# Side-chain swaps in a minibinder for a DNA-binding protein

The target is a DNA-binding protein, or possibly one domain of it. Its site spans helices and strands, with many hydrophobic side chains and several charged ones.

Target sequence: MTKQTLVNIVSKKVHLTKKAVKETVDAFFEESIAALGKGEKVVISGFGTFYIGKVEDKQVVPFGNESKRQVVKGHKVINFHVGKPLKKKVA

The first baseline, a 93-residue helical minibinder: SEEEYLKMAFAAAFINAADIFVKAYEKEPSPKTSLMVMIFALVALSPKFEKVYKDAIKDLKKKDPKRAKSIERKRKRLIKLLEKLAKEEEANS

Here is the predicted structure of the unmutated complex.
């Protein structure tokens, strides 16, 4: 399956030009990354939500050795939450 | 960098999300679930996503090989379903 064949099919289904479909797909990826980097959610109505979560700073004691206690800095993660409408489908 | 990490994390999360829709389509096919599968596959096949996806899988193979294989399998299922849907669209056109 080529990307071009898929663009043709989706273009017909959504009543947009092939150019518009390609631009939308490219923009979706880039804008999703940008939004998540700002701590914003990416909501796909009727589908679900990508959102950023945080793992908090924590202290660790390597091999139970208290003299080596150190702080492991927290970091961001990305989660996906399935939307309620996925359970309720309409033809 | 944090940006590169977020790109890789998003690519993995995106494939996991896409697989939810693959399973939803397989359980109950509909025009809506078919379109969503096709849209997710379009993003997954884009050059920018593919580059980040390859980096994400390479990183995951070092840290969690089982998760890497799981994500690779999910992407393969997405592409295989896409090919089926594309053949059906050509047959019905």
């Amino acid at each position: 399956m080529t990307k071009q064949t898929l663009v043709n099919i989706v273009s017909k289904k959504v009543h947009l030009t092939k150019k518009a479909v390609k631009e939308t797909v490219d923009a979706f990826f880039e804008e999703s990354i940008a939004a998540l980097g700002k701590g914003e959610k990416v909501v796909i109505s009727g589908f679900g939500t990508f959102y950023i979560g945080k793992v908090e700073d924590k202290q660790v004691v390597p091999f139970g050795n208290e003299s080596k206690r150190q702080v492991v800095k927290g970091h961001k993660v990305i989660n996906f939450h399935v939307g309620k409408p996925l359970k309720k489908k309409v033809a | 960098s944090e940006e590169e990490y977020l790109k890789m994390a998003f690519a993995a999360a995106f494939i996991n999300a896409a697989d939810i829709f693959v399973k939803a389509y397989e359980k109950e096919p509909s025009p809506k679930t078919s379109l969503m599968v096709m849209i997710f596959a379009l993003v997954a096949l884009s050059p920018k996503f593919e580059k980040v996806y390859k980096d994400a899988i390479k990183d995951l193979k070092k840290k969690d090989p089982k998760r890497a294989k799981s994500i690779e399998r999910k992407r393969k299922r997405l592409i295989k379903l896409l090919e089926k849907l594309a053949k059906e669209e050509e047959a019905n056109s």

All structures and binding outcomes here are computed, with no affinity measurements behind them. Each variant is compared with the baseline, the best design so far, and every swap is in the binder.

## Ala24Gln and Glu89Ile

Binder Ala24, in helix 1, has no steady target contact, while Glu89, in helix 4, touches target Ile9 and forms a salt bridge with Lys13. Does this variant retain less affinity than the baseline?

No, it is predicted to retain about the same, so the baseline stays. Gln24 grazes target Val82, and Ile89 keeps only the Ile9 contact. The salt bridge may contribute little.

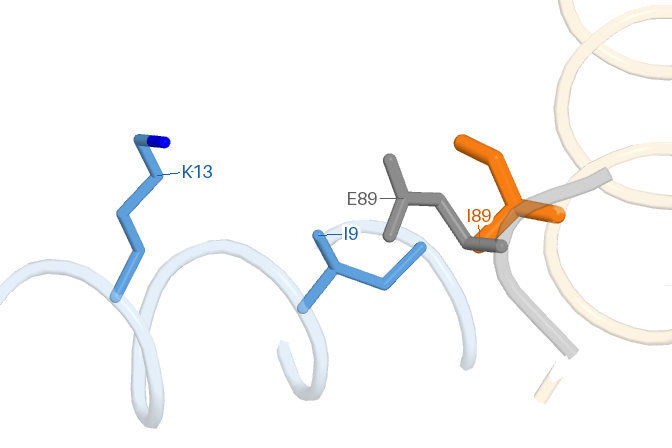
Glu89Ile is shown with the old side chain in gray, the new in orange, and target Ile9 and Lys13 in blue. Each close-up shows one of several predicted models, with close polar atoms joined by dashes; a bond that most other predictions lack is treated as absent in the text.

## Val52Ala and Ser93Gln

Binder Val52, in helix 3, rests against target Phe29, and the terminal Ser93 has no steady partner. Which binds more tightly, this variant or the baseline?

The variant does, by prediction, and both swaps carry forward. Ala52 still meets Phe29, while Gln93 stays free. Binder Lys7 gains target Phe29, and binder Ala17 gains Phe47. A smaller residue at 52 may let the helices settle closer, though neither swap is tested alone.

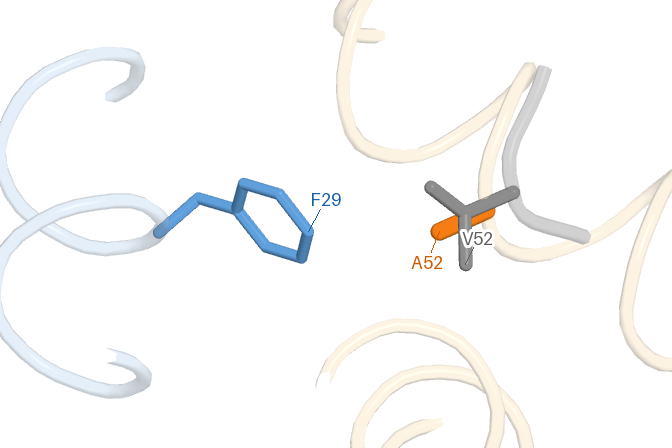
Val52Ala is shown beside target Phe29.

## Ala17Trp and Pro47Glu

Binder Ala17, in helix 1, sits among target Phe47, Phe50 and Phe80. Binder Pro47, in helix 3, brushes target Lys3. Is there any binding benefit from these swaps?

None. They are a large predicted liability and are dropped. Trp17 adds target Ile44 and Gly48, but Glu47 has no steady contact and binder Ala13 loses target Ile78. The bulky indole may prop helix 1 away from the strands.

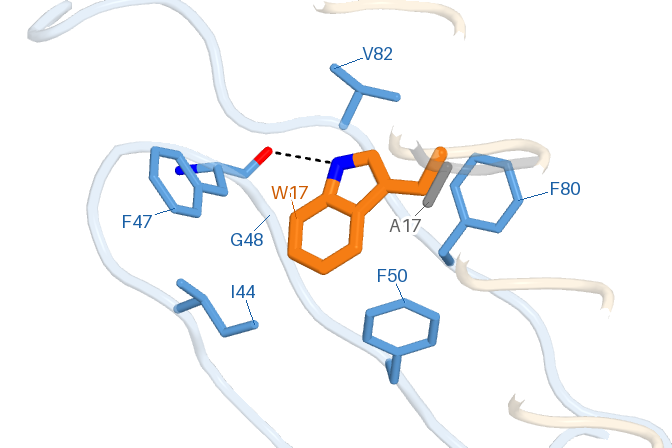
Ala17Trp is shown among target Ile44, Phe47, Phe50 and Phe80.

## Ala17Phe and Ser46Asn

Binder Ala17 faces those three phenylalanines, while loop residue Ser46 lightly touches target Lys3, Val25 and Asp26. Do these swaps make a better or a worse binder?

A worse one, as modelled, so the baseline stands. Phe17 adds target Ile44, and Asn46 hydrogen-bonds to target Asp26. Binder Ala13 again loses target Ile78, and binder Phe40 loses Phe47, suggesting crowding by the new ring.

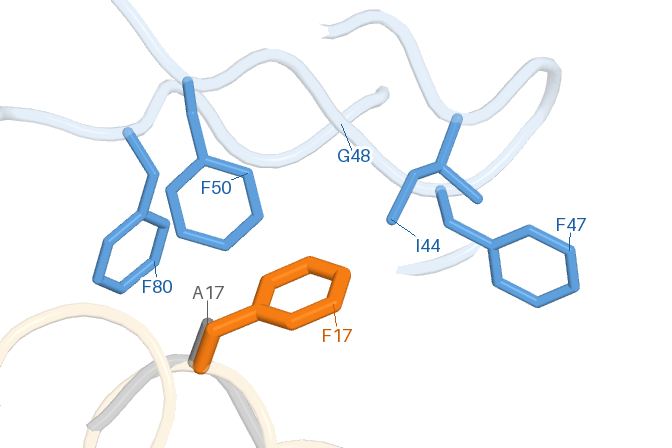
Ala17Phe is shown with target Ile44, Phe47, Phe50 and Phe80.

## Phe40Ala and Lys48Ser

Binder Phe40, in helix 2, lies against target Phe47. Binder Lys48, in helix 3, touches target Phe29 and pairs with Glu30. If these swaps were the only differences from the baseline, would binding remain the same?

No, it would be expected to decrease, and neither is kept. Ala40 loses steady target contact, and Ser48 keeps Phe29 without the salt bridge. Lost aromatic packing, lost charge pairing or both could be responsible.

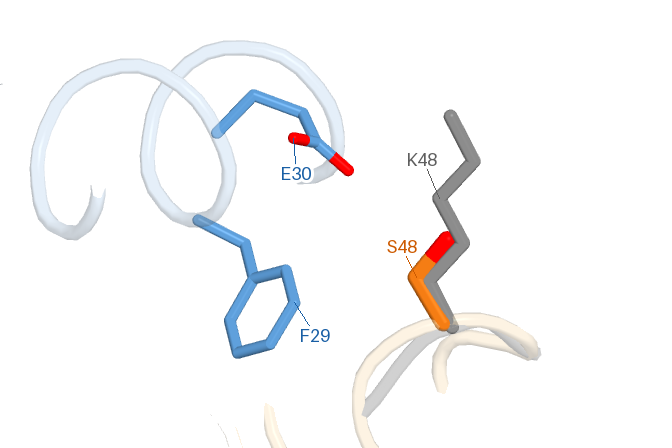
Lys48Ser is shown beside target Phe29 and Glu30.

## Phe10Met

Binder Phe10, in helix 1, nestles among target Phe28, Phe29, Ser32, Ile33, Leu36 and Phe50. Does methionine here raise binding?

It doesn't; it lowers predicted binding, and Phe10 stays. Met10 reaches target Ile78 but gives up Phe28, Ser32 and Leu36. A slim, flexible chain probably fills this pocket less well than a broad ring.

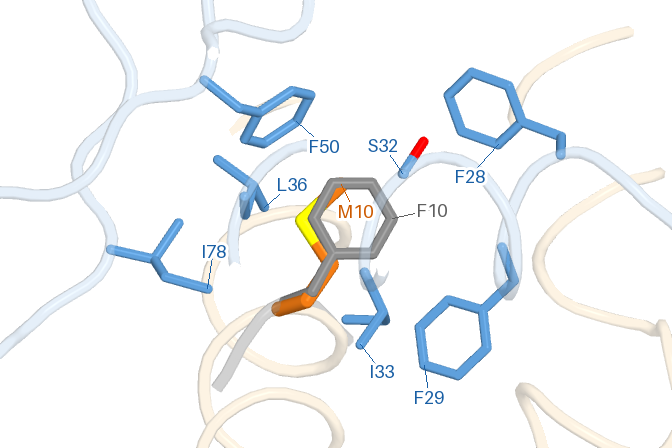
Phe10Met is shown among target Phe28, Phe29, Ile33 and Phe50.

## Ser46Arg and Glu89Ala

Binder Ser46 skims target Lys3, Val25 and Asp26, and binder Glu89 meets target Ile9 and Lys13. Does this variant hold less affinity than the baseline?

No, its computed affinity is similar, and the baseline is unchanged. Arg46 touches target Val25 and forms a salt bridge with Asp26, but also lies against the positive Lys22. Ala89 keeps only target Ile9. Attraction and repulsion around the arginine may cancel.

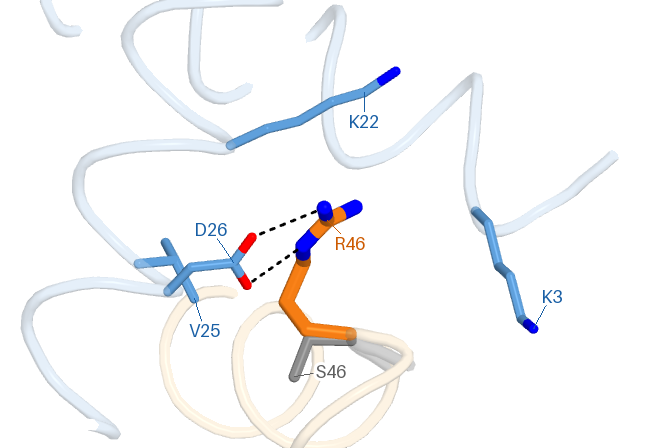
Ser46Arg is shown with target Lys3, Lys22, Val25 and Asp26.

## Phe14Val and Glu89Asp

Binder Phe14, in helix 1, contacts target Phe28 and Phe50, while Glu89 touches target Ile9 and pairs with Lys13. Between variant and baseline, which binds more tightly?

The baseline is predicted to, and it remains. Val14 loses target Phe28, and the shorter Asp89 loses the salt bridge. Other variants shed that bridge without evident cost, so the missing ring is the likelier cause.

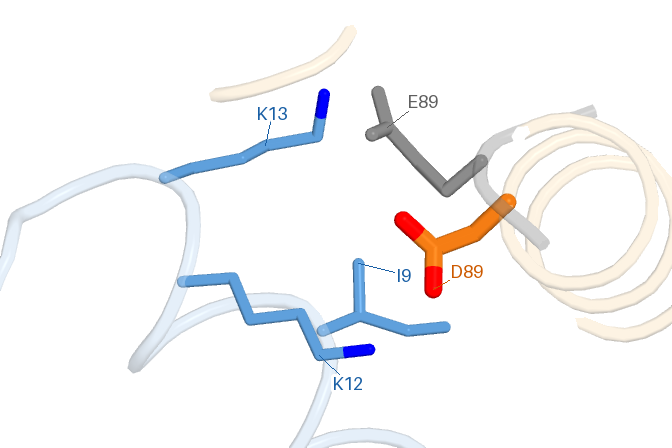
Glu89Asp is shown near target Ile9, Lys12 and Lys13.

## Phe21Leu

Binder Phe21, in helix 1, presses against target Phe47 and Leu86. Does leucine bring any binding benefit?

Yes, a predicted benefit, and this variant becomes the baseline. Leu21 only grazes those two residues, while binder Met36 gains target Phe47. The smaller side chain may ease crowding, though the contacts alone do not establish why it helps.

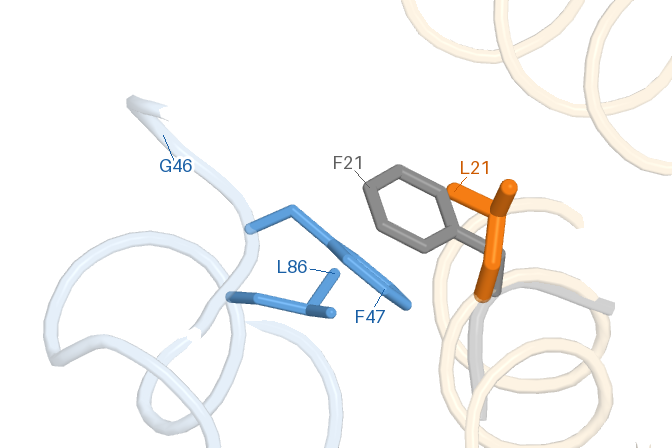
Phe21Leu is shown with target Gly46, Phe47 and Leu86.

## Lys63Thr and Leu82Ala

Binder Lys63, in helix 3, has no steady target contact. Binder Leu82, in helix 4, touches target Met1 and Leu6. Is the binder better or worse with these swaps?

Better, by prediction, and both join the baseline. Thr63 remains off the interface, and Ala82 keeps target Leu6. Binder Phe10, Ala24 and Ile39 gain target Ile78, Leu86 and Val10, respectively. Trimming position 82 may allow closer seating, but Thr63 could also contribute.

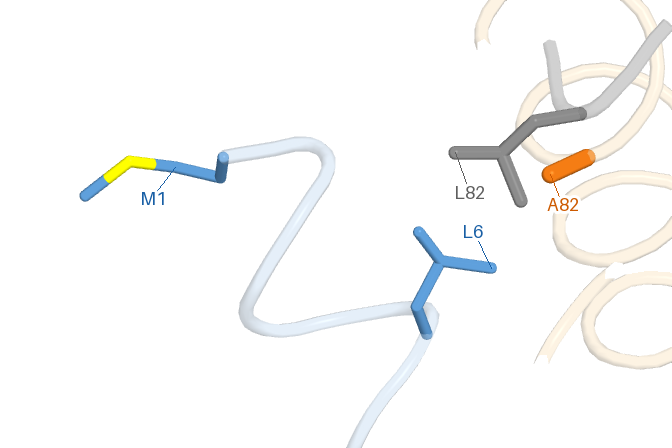
Leu82Ala is shown beside target Met1 and Leu6.

## Phe10Ser and Lys27Met

Binder Phe10 fills its pocket, which now includes target Ile78. Binder Lys27, also in helix 1, touches target Val90 and hydrogen-bonds to the Ala91 backbone. With only these swaps, would binding stay the same?

No, predicted binding would fall sharply, so both are discarded. Ser10 retains only target Phe29 and Ile33, and Met27 keeps Val90 without the hydrogen bond. A small polar residue in a hydrophobic pocket probably explains much of the loss.

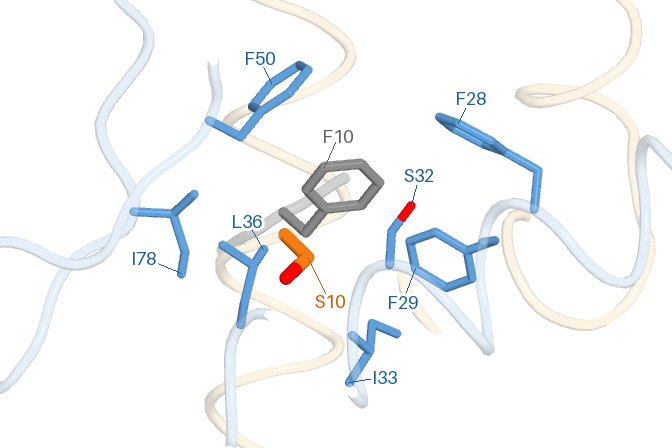
Phe10Ser is shown among target Phe28, Phe29, Ile33, Phe50 and Ile78.

## Ala17Val and Ser46Tyr

Binder Ala17 still meets target Phe47, Phe50 and Phe80, and Ser46 brushes target Lys3, Val25 and Asp26. Do these swaps raise binding?

They don't; modelled binding falls, and the baseline holds. Val17 keeps the same partners and Tyr46 rests on target Val25 and Asp26, but binder Ile20 loses target Val82 and Val90. Even valine may be too bulky at 17, although tyrosine's share is unknown.

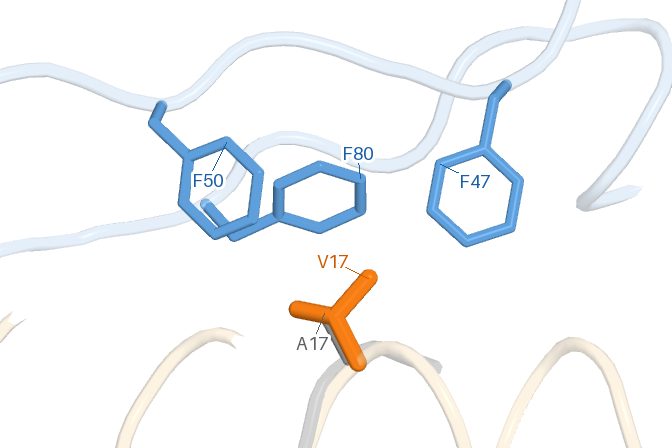
Ala17Val is shown with target Phe47, Phe50 and Phe80.

## Glu90Ala

Binder Glu90, in helix 4, leans on target Thr5. Does the alanine variant retain less affinity than the baseline?

No, it is expected to retain about as much, and Glu90 stays. Ala90 only skims target Ile9, suggesting that the Thr5 contact is dispensable.

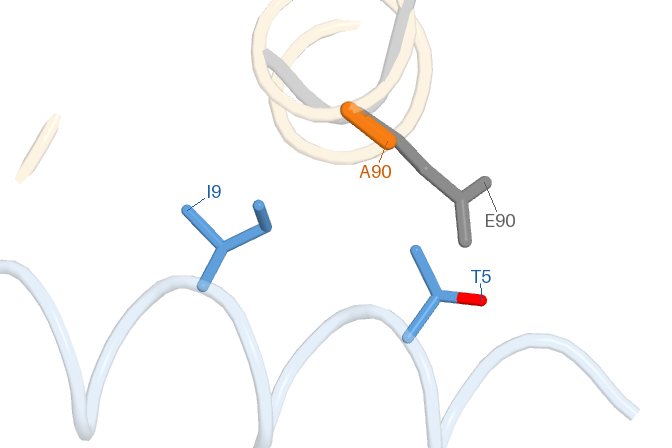
Glu90Ala is shown near target Thr5 and Ile9.

## Glu89Ala

Binder Glu89 still touches target Ile9 and pairs with Lys13. Which binds more tightly, the alanine variant or the baseline?

Neither; they are predicted to be about equivalent, so the baseline stands. Ala89 keeps Ile9 and loses Lys13. This lone swap suggests the salt bridge adds little, as is common where water competes for the charges.

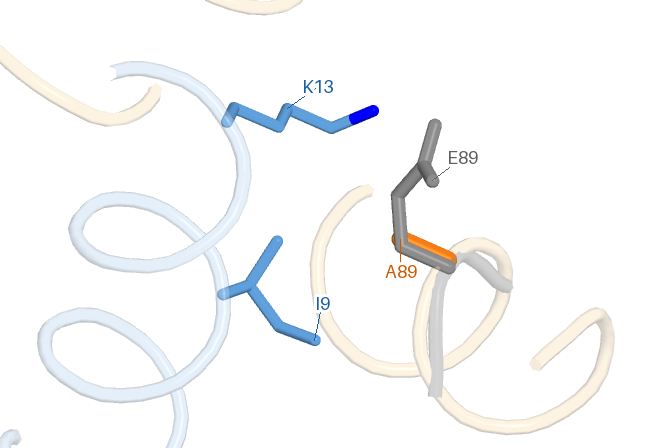
Glu89Ala is shown beside target Ile9 and Lys13.

## Leu42Ile and Gln93Trp

Binder Leu42, in helix 2, contacts target Leu6, Val7, Val10 and Val25. Binder Gln93 now hydrogen-bonds to target Lys12. Is there any binding benefit here?

Neither benefit nor harm is predicted, and the swaps are not kept. Ile42 has the same partners, while Trp93 trades the hydrogen bond for contact with target Ile9. The patch facing position 42 seems to accept either aliphatic shape.

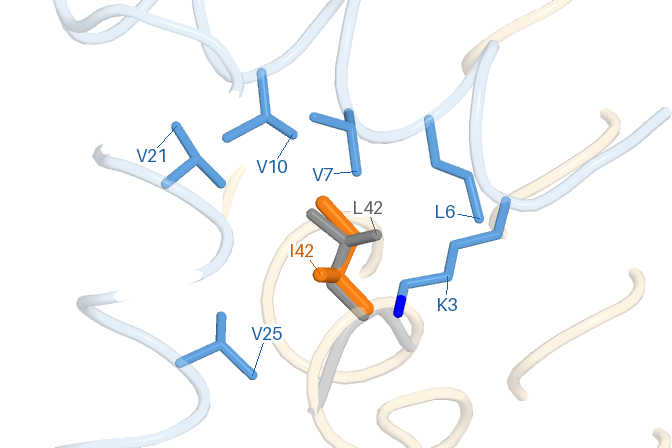
Leu42Ile is shown among target Leu6, Val7, Val10 and Val25.

## Gln93Glu

Binder Gln93 ends the chain with its hydrogen bond to target Lys12. Does glutamate make a better or a worse binder?

Neither; predicted binding stays comparable, and Gln93 remains. Glu93 forms a salt bridge with Lys12, but a chain end may be too mobile and exposed to profit.

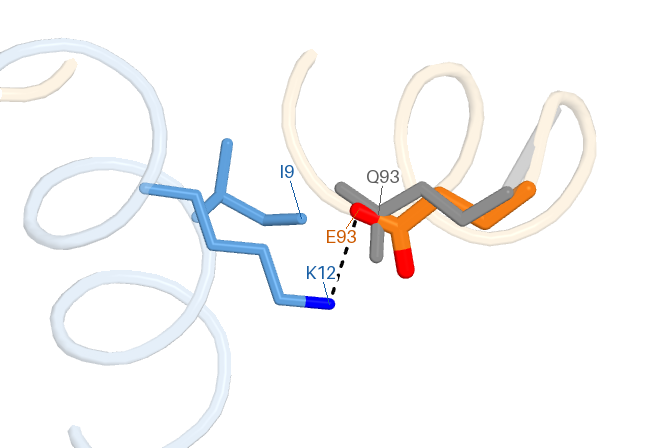
Gln93Glu is shown near target Ile9 and Lys12.

## Val52Ala, Ser93Gln, Phe21Leu, Lys63Thr and Leu82Ala together

The best design overall carries these five swaps. It is predicted to bind far better than the start, with a confidently modelled interface.

Its sequence: SEEEYLKMAFAAAFINAADILVKAYEKEPSPKTSLMVMIFALVALSPKFEKAYKDAIKDLKKTDPKRAKSIERKRKRLIKLAEKLAKEEEANQ

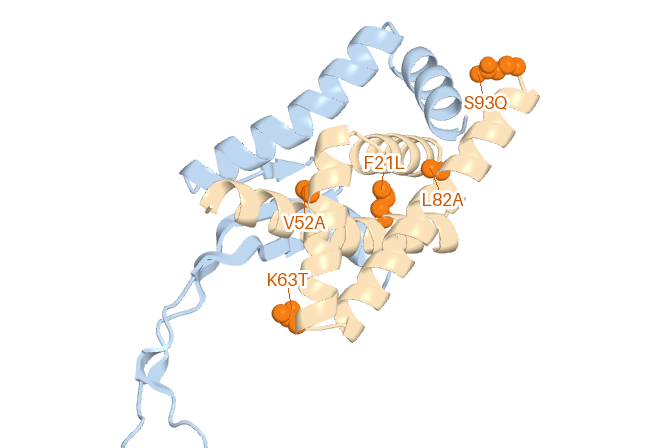
The final complex shows the target in pale blue, the binder in pale orange, and side chains differing from the start as orange spheres.

The predictions favor a hydrophobic binder face, with aromatic Phe10 and probably Phe14 against target Phe28 and Phe50, and leucine or isoleucine at 42. Binder Phe40 and Lys48 are worth keeping, though their contributions are not separated.

They also favor restraint in size: leucine over phenylalanine at binder position 21 and, judging from paired swaps, alanine at 17, 52 and 82. Polar contacts from positions 89, 90 and 93 appear to matter little. The changes to avoid are removing the ring at 10 or 14 and adding bulk at 17.